User: The target is a PTS EIIA type-4 domain-containing protein from Bacillota.

Target sequence: MEKRTIIACHGWLAEGFKSSLNLIVGEIPNLQTLNCFVTPEFDIEKSVEKIFSEPDIKNFDIYVFTDIMGGSVNNAFVKQLEKHSFHLFTNINLAMLIDHFLSHEDAEKLFEKIEKGEFRQIFCNHLLHDSSKWSVDDI

Starting antibody Fv: VH: EVQLQQSGAELVRAGSSVKMSCKASGYTFTDFNMNWVKQRPGQGLEWIGYINPRKGKTKYNEKFKGKTTLTVDKSSSTAYMQLRSLTSEDSAVYFCARSNGPTRYLAMAYWGQGTTLTVSS VL: DIQMTQTTSSLSASLGDRVTISCRASQDVLNNLNWYQQKPDGTVKLLIYYLNILKSGVPSRFSGSGSGTDYSLTISNLEQEDIATYFCQQNFRGPVTFGGGTKLEIK

Here is the predicted structure of the unmutated complex.
């Protein structure tokens, strides 16, 4: 089944992710961005409902990536799980998205990588303790 | 409307096996995982596992591995649970419950009415 | 495994009361916390999922809240039909686990 990817974020962040992905991964088919709340008329519930009402939407293996756990964008997609079958991820970053497009793996594998912390934040000063030339002036 | 209709009550002897069914209607059967849950009299709920109806892939609670087998029949939109080597500890009500979506560990949005199993010595 | 604890096994309240049922997880479950209602006839229904999202068709007098390891189900304006046992459940990590339940009775 062909994959379809939706990146949905507050402001222009989803478009920013697309821009970076184009540089790193190249041209990406079946990628949709949803730039939420960029106009006063934006309605998150209607926008999300429109996505799942599209003809042939059920022919895709659908992946949705949202910016903030428990935020309005994330929750709007969570509500759609009552009626629609798709994979929903949140608290995304660029490393996770690059892996999604390059690995050609299923949702189960992506979930396993997330559980192992493969995309977690790293405090780099900690990683340099054994061999770094770290000084107060570098802060 | 989503409905899950479970098979009737069972009275079976210890040491035997039983297979119960859960017939689904009102949705696309292959789009959502089917879970099974055990409830002993006067006790809480215990998750047994799920089956993905599209590929037949299963995930079991370790406690129930070897005791249970989950299967589906796509053509009749029916999920099955077989329990083997029955003991009095297996006497319980067993529910099927449809989760939200095809991925693991989602909320169980729709429940069957339960099947009562009584295991006699 | 993640353990779910409902220390109050039974609770009595009057019609019209605000009732709060508590649930504690052995670790943070990151909004992967759900509430189920089991009526006296044995039927089970999902009430709230993803911490605080109301299942479609569930009355707005039900609400969920919590953070970290401590979670609550609140019923405002208690009604006769709310006589039931209430279970919390985490779906953050396998195996999926339930609290022991809180039986709600009306005085």

All structures and binding changes discussed here are computational predictions, not observations.

With each chain numbered sequentially and target residues left unprefixed, what happens on changing L:Tyr50 to Phe and L:Lys55 to Phe?

Advisor: Predicted binding is far weaker. In the starting design, L:Tyr50 hydrogen-bonds to the target's Asn74 and rests against Asn74 and Val78, while L:Lys55 just grazes Glu82. The variant has no reliable pose. Phe lacks the tyrosine hydroxyl, so a lost hydrogen bond is a plausible cause, but the two edits cannot be separated. The starting design remains the parent, on which the next step builds.

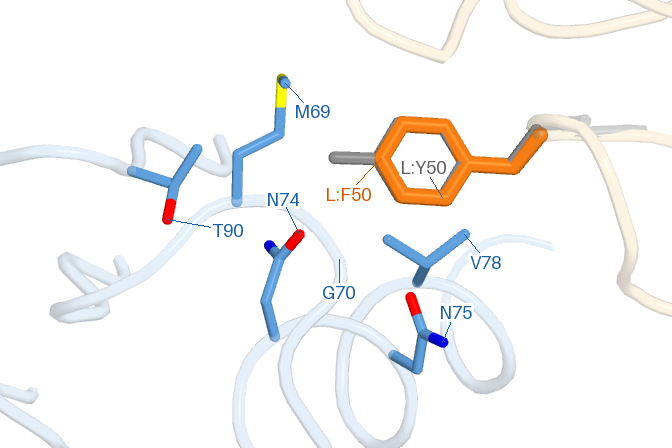
L:Tyr50 to Phe is shown with the old side chain gray, the new one orange, and target residues including Asn74, Asn75 and Val78 blue. These views use one predicted model apiece and draw its polar contacts as dashes; some don't hold up in repeat predictions, and the text doesn't count them.

User: What about L:Ile53 to Phe?

Advisor: That brings a large predicted loss. L:Ile53, in CDR-L2, nestles against Asn75, Val78 and Lys79 on a target helix. With Phe, the complex cannot be placed with confidence, which suggests that the ring is too bulky for this spot. The parent keeps Ile.

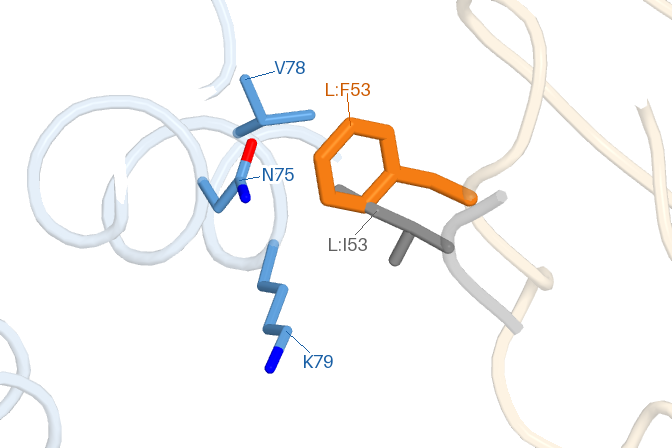
L:Ile53 to Phe appears beside the target's Asn75, Val78 and Lys79.

User: How do H:Phe32 to Tyr and L:Asn32 to Phe fare?

Advisor: They give a predicted gain, and both enter the parent. H:Phe32, in CDR-H1, lies against His84, whereas Tyr only brushes Glu82. Neither Asn nor Phe at L:32, in CDR-L1, keeps a lasting contact with the target.

The pose shifts, however. In CDR-H3, H:Pro102 picks up Lys83 and His84, and H:Leu106 meets Leu81. Meanwhile H:Asn100 leaves Leu81, and H:Asp31 loses its packing and backbone hydrogen bond with Ser85. The gain may come from this rearrangement, though neither edit can be credited alone.

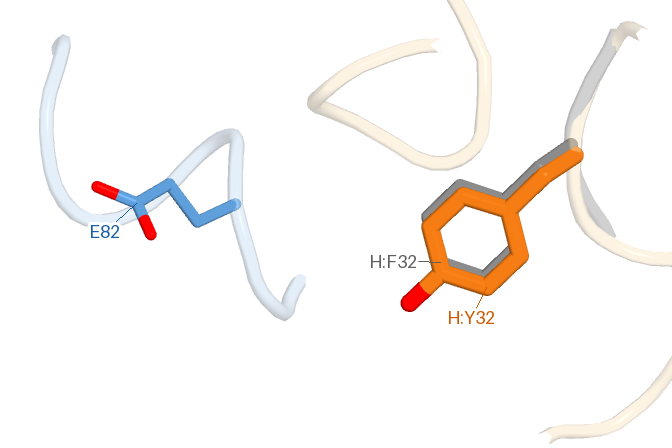
H:Phe32 to Tyr is drawn near the target's Glu82, with the old binder overlaid on the new pose.

User: What comes of H:Leu106 to Asp with L:Tyr49 to Ile?

Advisor: The variant is far inferior by the score. In the parent, H:Leu106 makes a hydrophobic contact with Leu81, and the framework residue L:Tyr49 leans on Glu82 and hydrogen-bonds to it. No dependable pose emerges afterward. Asp would put a charge against a nonpolar side chain, and Ile cannot supply the hydrogen bond, so either could be responsible. Both are dropped.

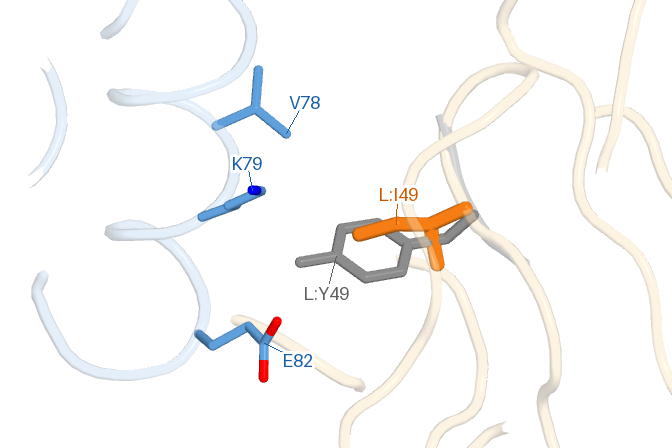
L:Tyr49 to Ile is shown with the target's Val78, Lys79 and Glu82, the variant overlaid on the parent's pose.

User: And L:Gly94 to Leu?

Advisor: Predicted binding is essentially unchanged. This CDR-L3 position has no persistent contact as either Gly or Leu, so the added side chain probably finds nothing to grip. The parent stays as it is.

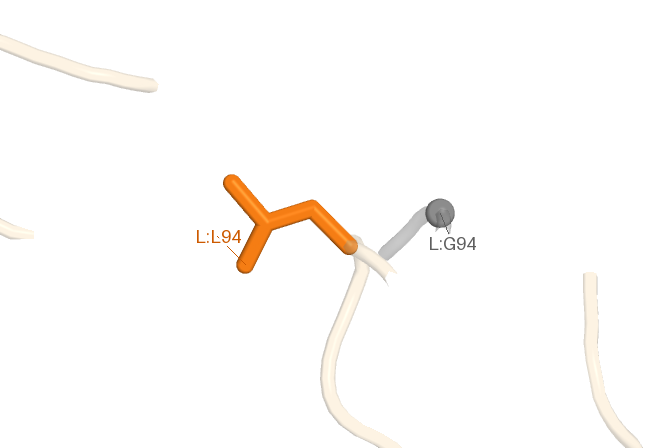
L:Gly94 to Leu is shown, with no target residue near enough to draw.

User: What do H:Lys55 to Thr and L:Phe92 to Tyr do?

Advisor: The result is about level with the parent by the score. Neither H:55 in CDR-H2 nor L:92 in CDR-L3 steadily engages the target before or after, which likely explains why removing a charge and adding a hydroxyl matter so little. Neither edit is kept.

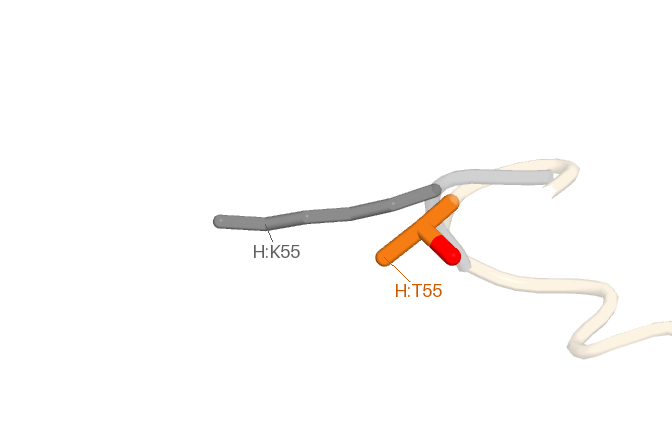
H:Lys55 to Thr appears without any target residue in drawing range.

User: How about L:Leu30 to Asp and L:Tyr49 to Pro?

Advisor: The predicted loss is large. The parent's L:Leu30, in CDR-L1, sits against Met69, and L:Tyr49 holds Glu82. The variant's placement is uncertain, so chemistry is the only guide. Asp is a poor partner for nonpolar methionine, while Pro removes both ring and hydroxyl and may distort the framework backbone. The parent retains both original residues.

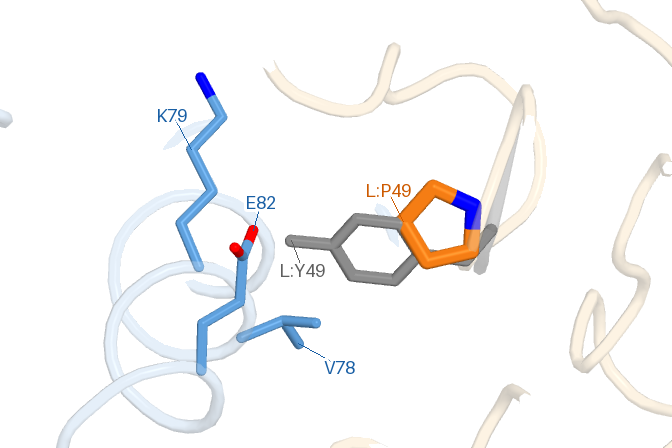
L:Tyr49 to Pro is superimposed on the parent's pose beside the target's Val78, Lys79 and Glu82.

User: This step combines H:Tyr32 to Val, H:Thr103 to Val and L:Ile53 to Val. What happens?

Advisor: Predicted binding is weaker. L:Val53 still reaches Asn75 but gives up Ile's contacts with Val78 and Lys79, although L:Tyr49 now meets Val78. H:Val32 loses Tyr's faint touch on Glu82, and H:Val103 rests on Ser85 just as Thr does. Thinner packing at L:53 is a reasonable suspect, but this step does not isolate it. None of the edits carries forward.

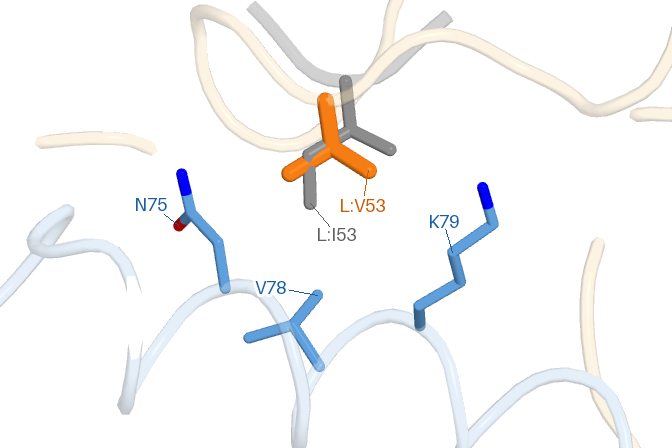
L:Ile53 to Val is pictured with the target's Asn75, Val78 and Lys79.

User: What follows from H:Gly101 to Ala and L:Tyr49 to Asn?

Advisor: By the score, this variant is far inferior. H:Gly101, in CDR-H3, skims Leu81 and Glu82, and L:Tyr49 supplies its packing and hydrogen bond at Glu82. There is no trustworthy new pose to compare. An added methyl group might crowd the loop, and Asn, though polar, may be too short to stand in for Tyr. The parent is unchanged.

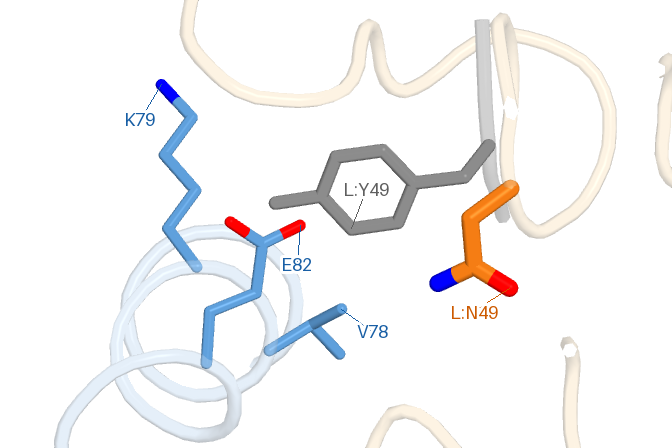
L:Tyr49 to Asn is displayed alongside the target's Val78, Lys79 and Glu82.

User: What about H:Lys55 to Thr alone?

Advisor: There is no appreciable predicted gain or loss. Again, neither Lys nor Thr holds a contact with the target, consistent with the earlier paired step. Lys stays.

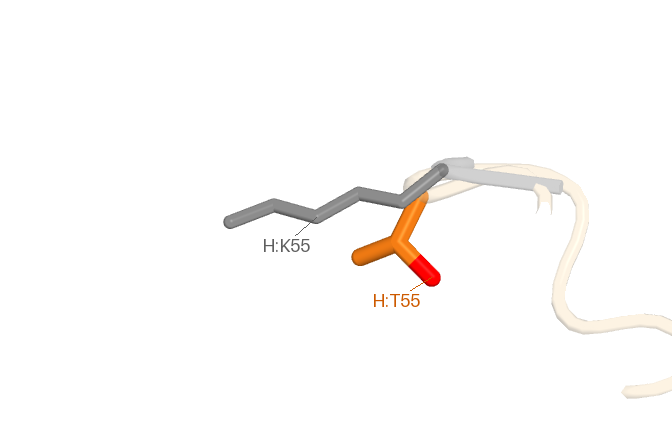
H:Lys55 to Thr is seen close up, with no target residue close enough to include.

User: How do H:Tyr32 to Phe, H:Pro102 to Ala and L:Asn31 to Phe fare?

Advisor: Predicted binding is stronger, and this variant becomes the parent. The restored H:Phe32 trades a light touch on Glu82 for packing against His84. H:Pro102 lies against Lys83, His84 and Ser85, whereas Ala only grazes Phe86 and His87. In CDR-L1, L:Phe31 covers both Met69 and Gly70, where Asn meets only Met69.

The pose shifts too. The H:Asp31 backbone again hydrogen-bonds to Ser85, H:Arg98 bonds to the Glu82 backbone, and H:Asn100 returns to Leu81, while L:Lys55 loses a salt bridge with Glu82. The new ring may suit the nonpolar Met69 patch, and removing Pro may let CDR-H3 settle, but each edit's share is unknown.

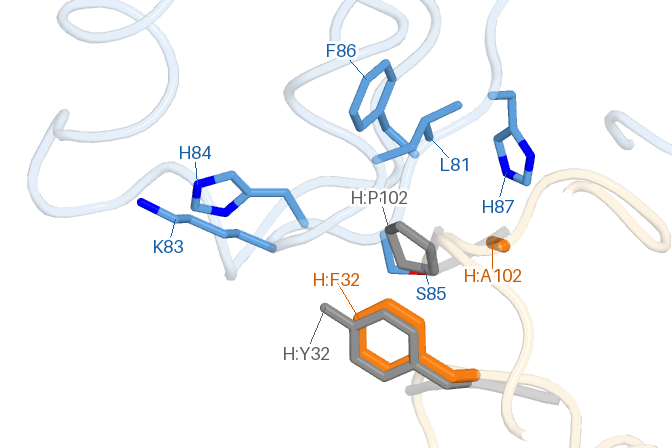
H:Pro102 to Ala and H:Tyr32 to Phe appear with the target's Leu81 and Lys83 through His87, the old binder overlaid on the new pose.

User: And H:Asn100 to Leu?

Advisor: It is superior by the score and joins the parent. Both Asn and Leu at this CDR-H3 position press against Leu81 and Glu82, and L:Lys55 now also rests on Glu82. Since H:100 keeps the same partners, the likely benefit is a better chemical match: a hydrophobic side chain replaces a polar amide beside the target's leucine.

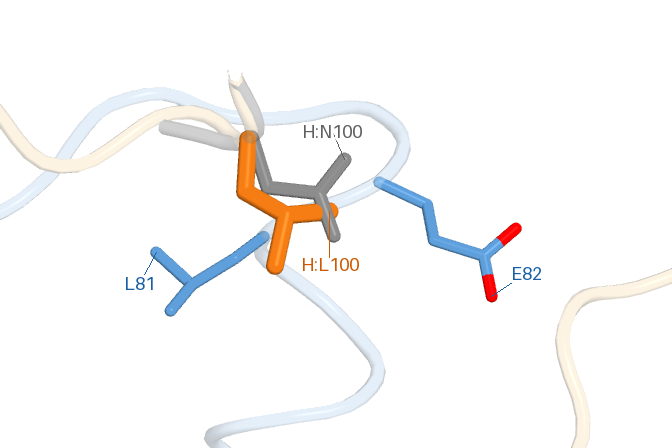
H:Asn100 to Leu is shown next to the target's Leu81 and Glu82.

User: What happens with H:Gly101 to Leu, L:Phe31 to Gln and L:Phe32 to Ile?

Advisor: Predicted binding is much weaker. In this parent, the H:Gly101 backbone hydrogen-bonds to Ser85 and to the backbones of Leu81 and Phe86. L:Phe31 covers Met69 and Gly70, and L:Phe32 lightly touches Met69. The variant yields no convincing pose. Leu may block the close approach those backbone bonds need, and losing the two rings could also contribute. All three edits are discarded.

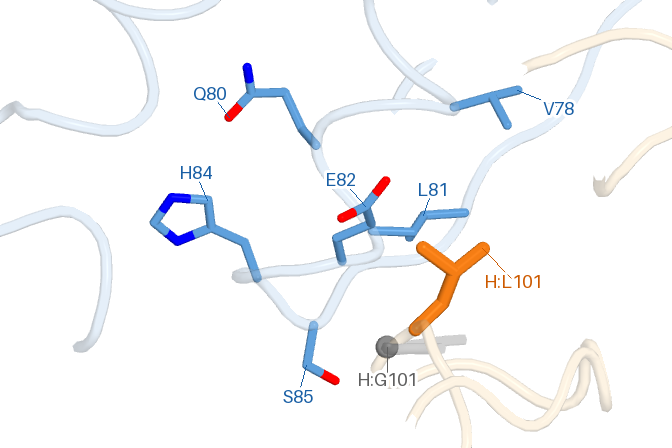
H:Gly101 to Leu is overlaid on the parent's pose among target residues including Leu81, Glu82, His84 and Ser85.

User: What about L:Tyr50 to His with L:Leu54 to His?

Advisor: Predicted binding stays about the same. L:His50 keeps the hydrogen bond to Asn74 and the contact with Val78, though it no longer packs against Asn74. L:54 only brushes Glu82 either way, and H:Asp31 gains a salt bridge with the target's Lys58. Together with the earlier Phe variant, this suggests that L:50 needs a ring able to hydrogen-bond, although both steps include another edit. The parent is retained.

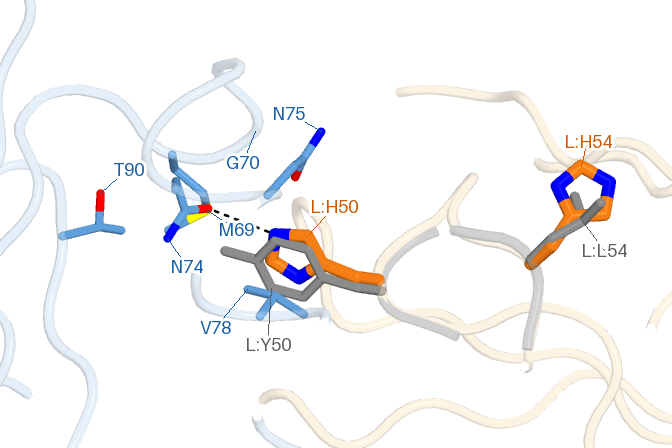
L:Tyr50 to His and L:Leu54 to His are drawn with target residues including Asn74, Asn75 and Val78.

User: Which design is best overall?

Advisor: The current parent, which shows a large predicted gain over the start and has a confidently modelled interface. It carries H:Asn100 to Leu, H:Pro102 to Ala, L:Asn31 to Phe and L:Asn32 to Phe, with H:32 back at its original Phe.

Final sequence: VH: EVQLQQSGAELVRAGSSVKMSCKASGYTFTDFNMNWVKQRPGQGLEWIGYINPRKGKTKYNEKFKGKTTLTVDKSSSTAYMQLRSLTSEDSAVYFCARSLGATRYLAMAYWGQGTTLTVSS VL: DIQMTQTTSSLSASLGDRVTISCRASQDVLFFLNWYQQKPDGTVKLLIYYLNILKSGVPSRFSGSGSGTDYSLTISNLEQEDIATYFCQQNFRGPVTFGGGTKLEIK

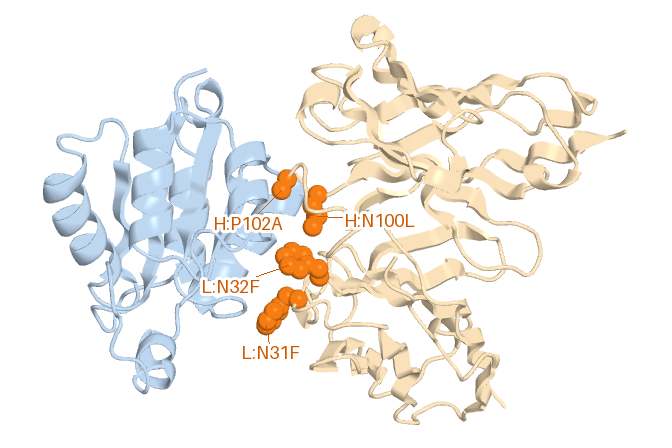
The whole final complex shows the target in pale blue and the binder in pale orange, with side chains that differ from the start as orange spheres.

User: What does this target want from a binder?

Advisor: The predictions favor close packing and hydrogen bonds from Asn74 to Phe86. On the light chain, that means Tyr at L:49 for Glu82, Tyr or His at L:50 for Asn74, and a medium-sized aliphatic side chain, Ile, at L:53. On the heavy chain, they favor hydrophobic Leu at H:100 against Leu81, Gly at H:101 for backbone hydrogen bonds, and Phe at H:32 together with Ala at H:102. Nonpolar L:Leu30 and L:Phe31 cover Met69.

The modelled interface also includes hydrogen bonds from H:Asp31 to Ser85 and from H:Arg98 and L:Ser56 to Glu82, plus salt bridges from H:Arg104 to Glu108 and Glu115, though no step tests these positions.

The clearest thing to avoid is bulky Phe at L:53. Combined edits also argue against shortening L:Ile53, replacing L:Tyr49, removing the hydrogen-bonding group at L:50, enlarging H:Gly101, or placing Asp against Met69 or Leu81. Edits away from the contact surface, at H:55, L:92 and L:94, offer no predicted gain.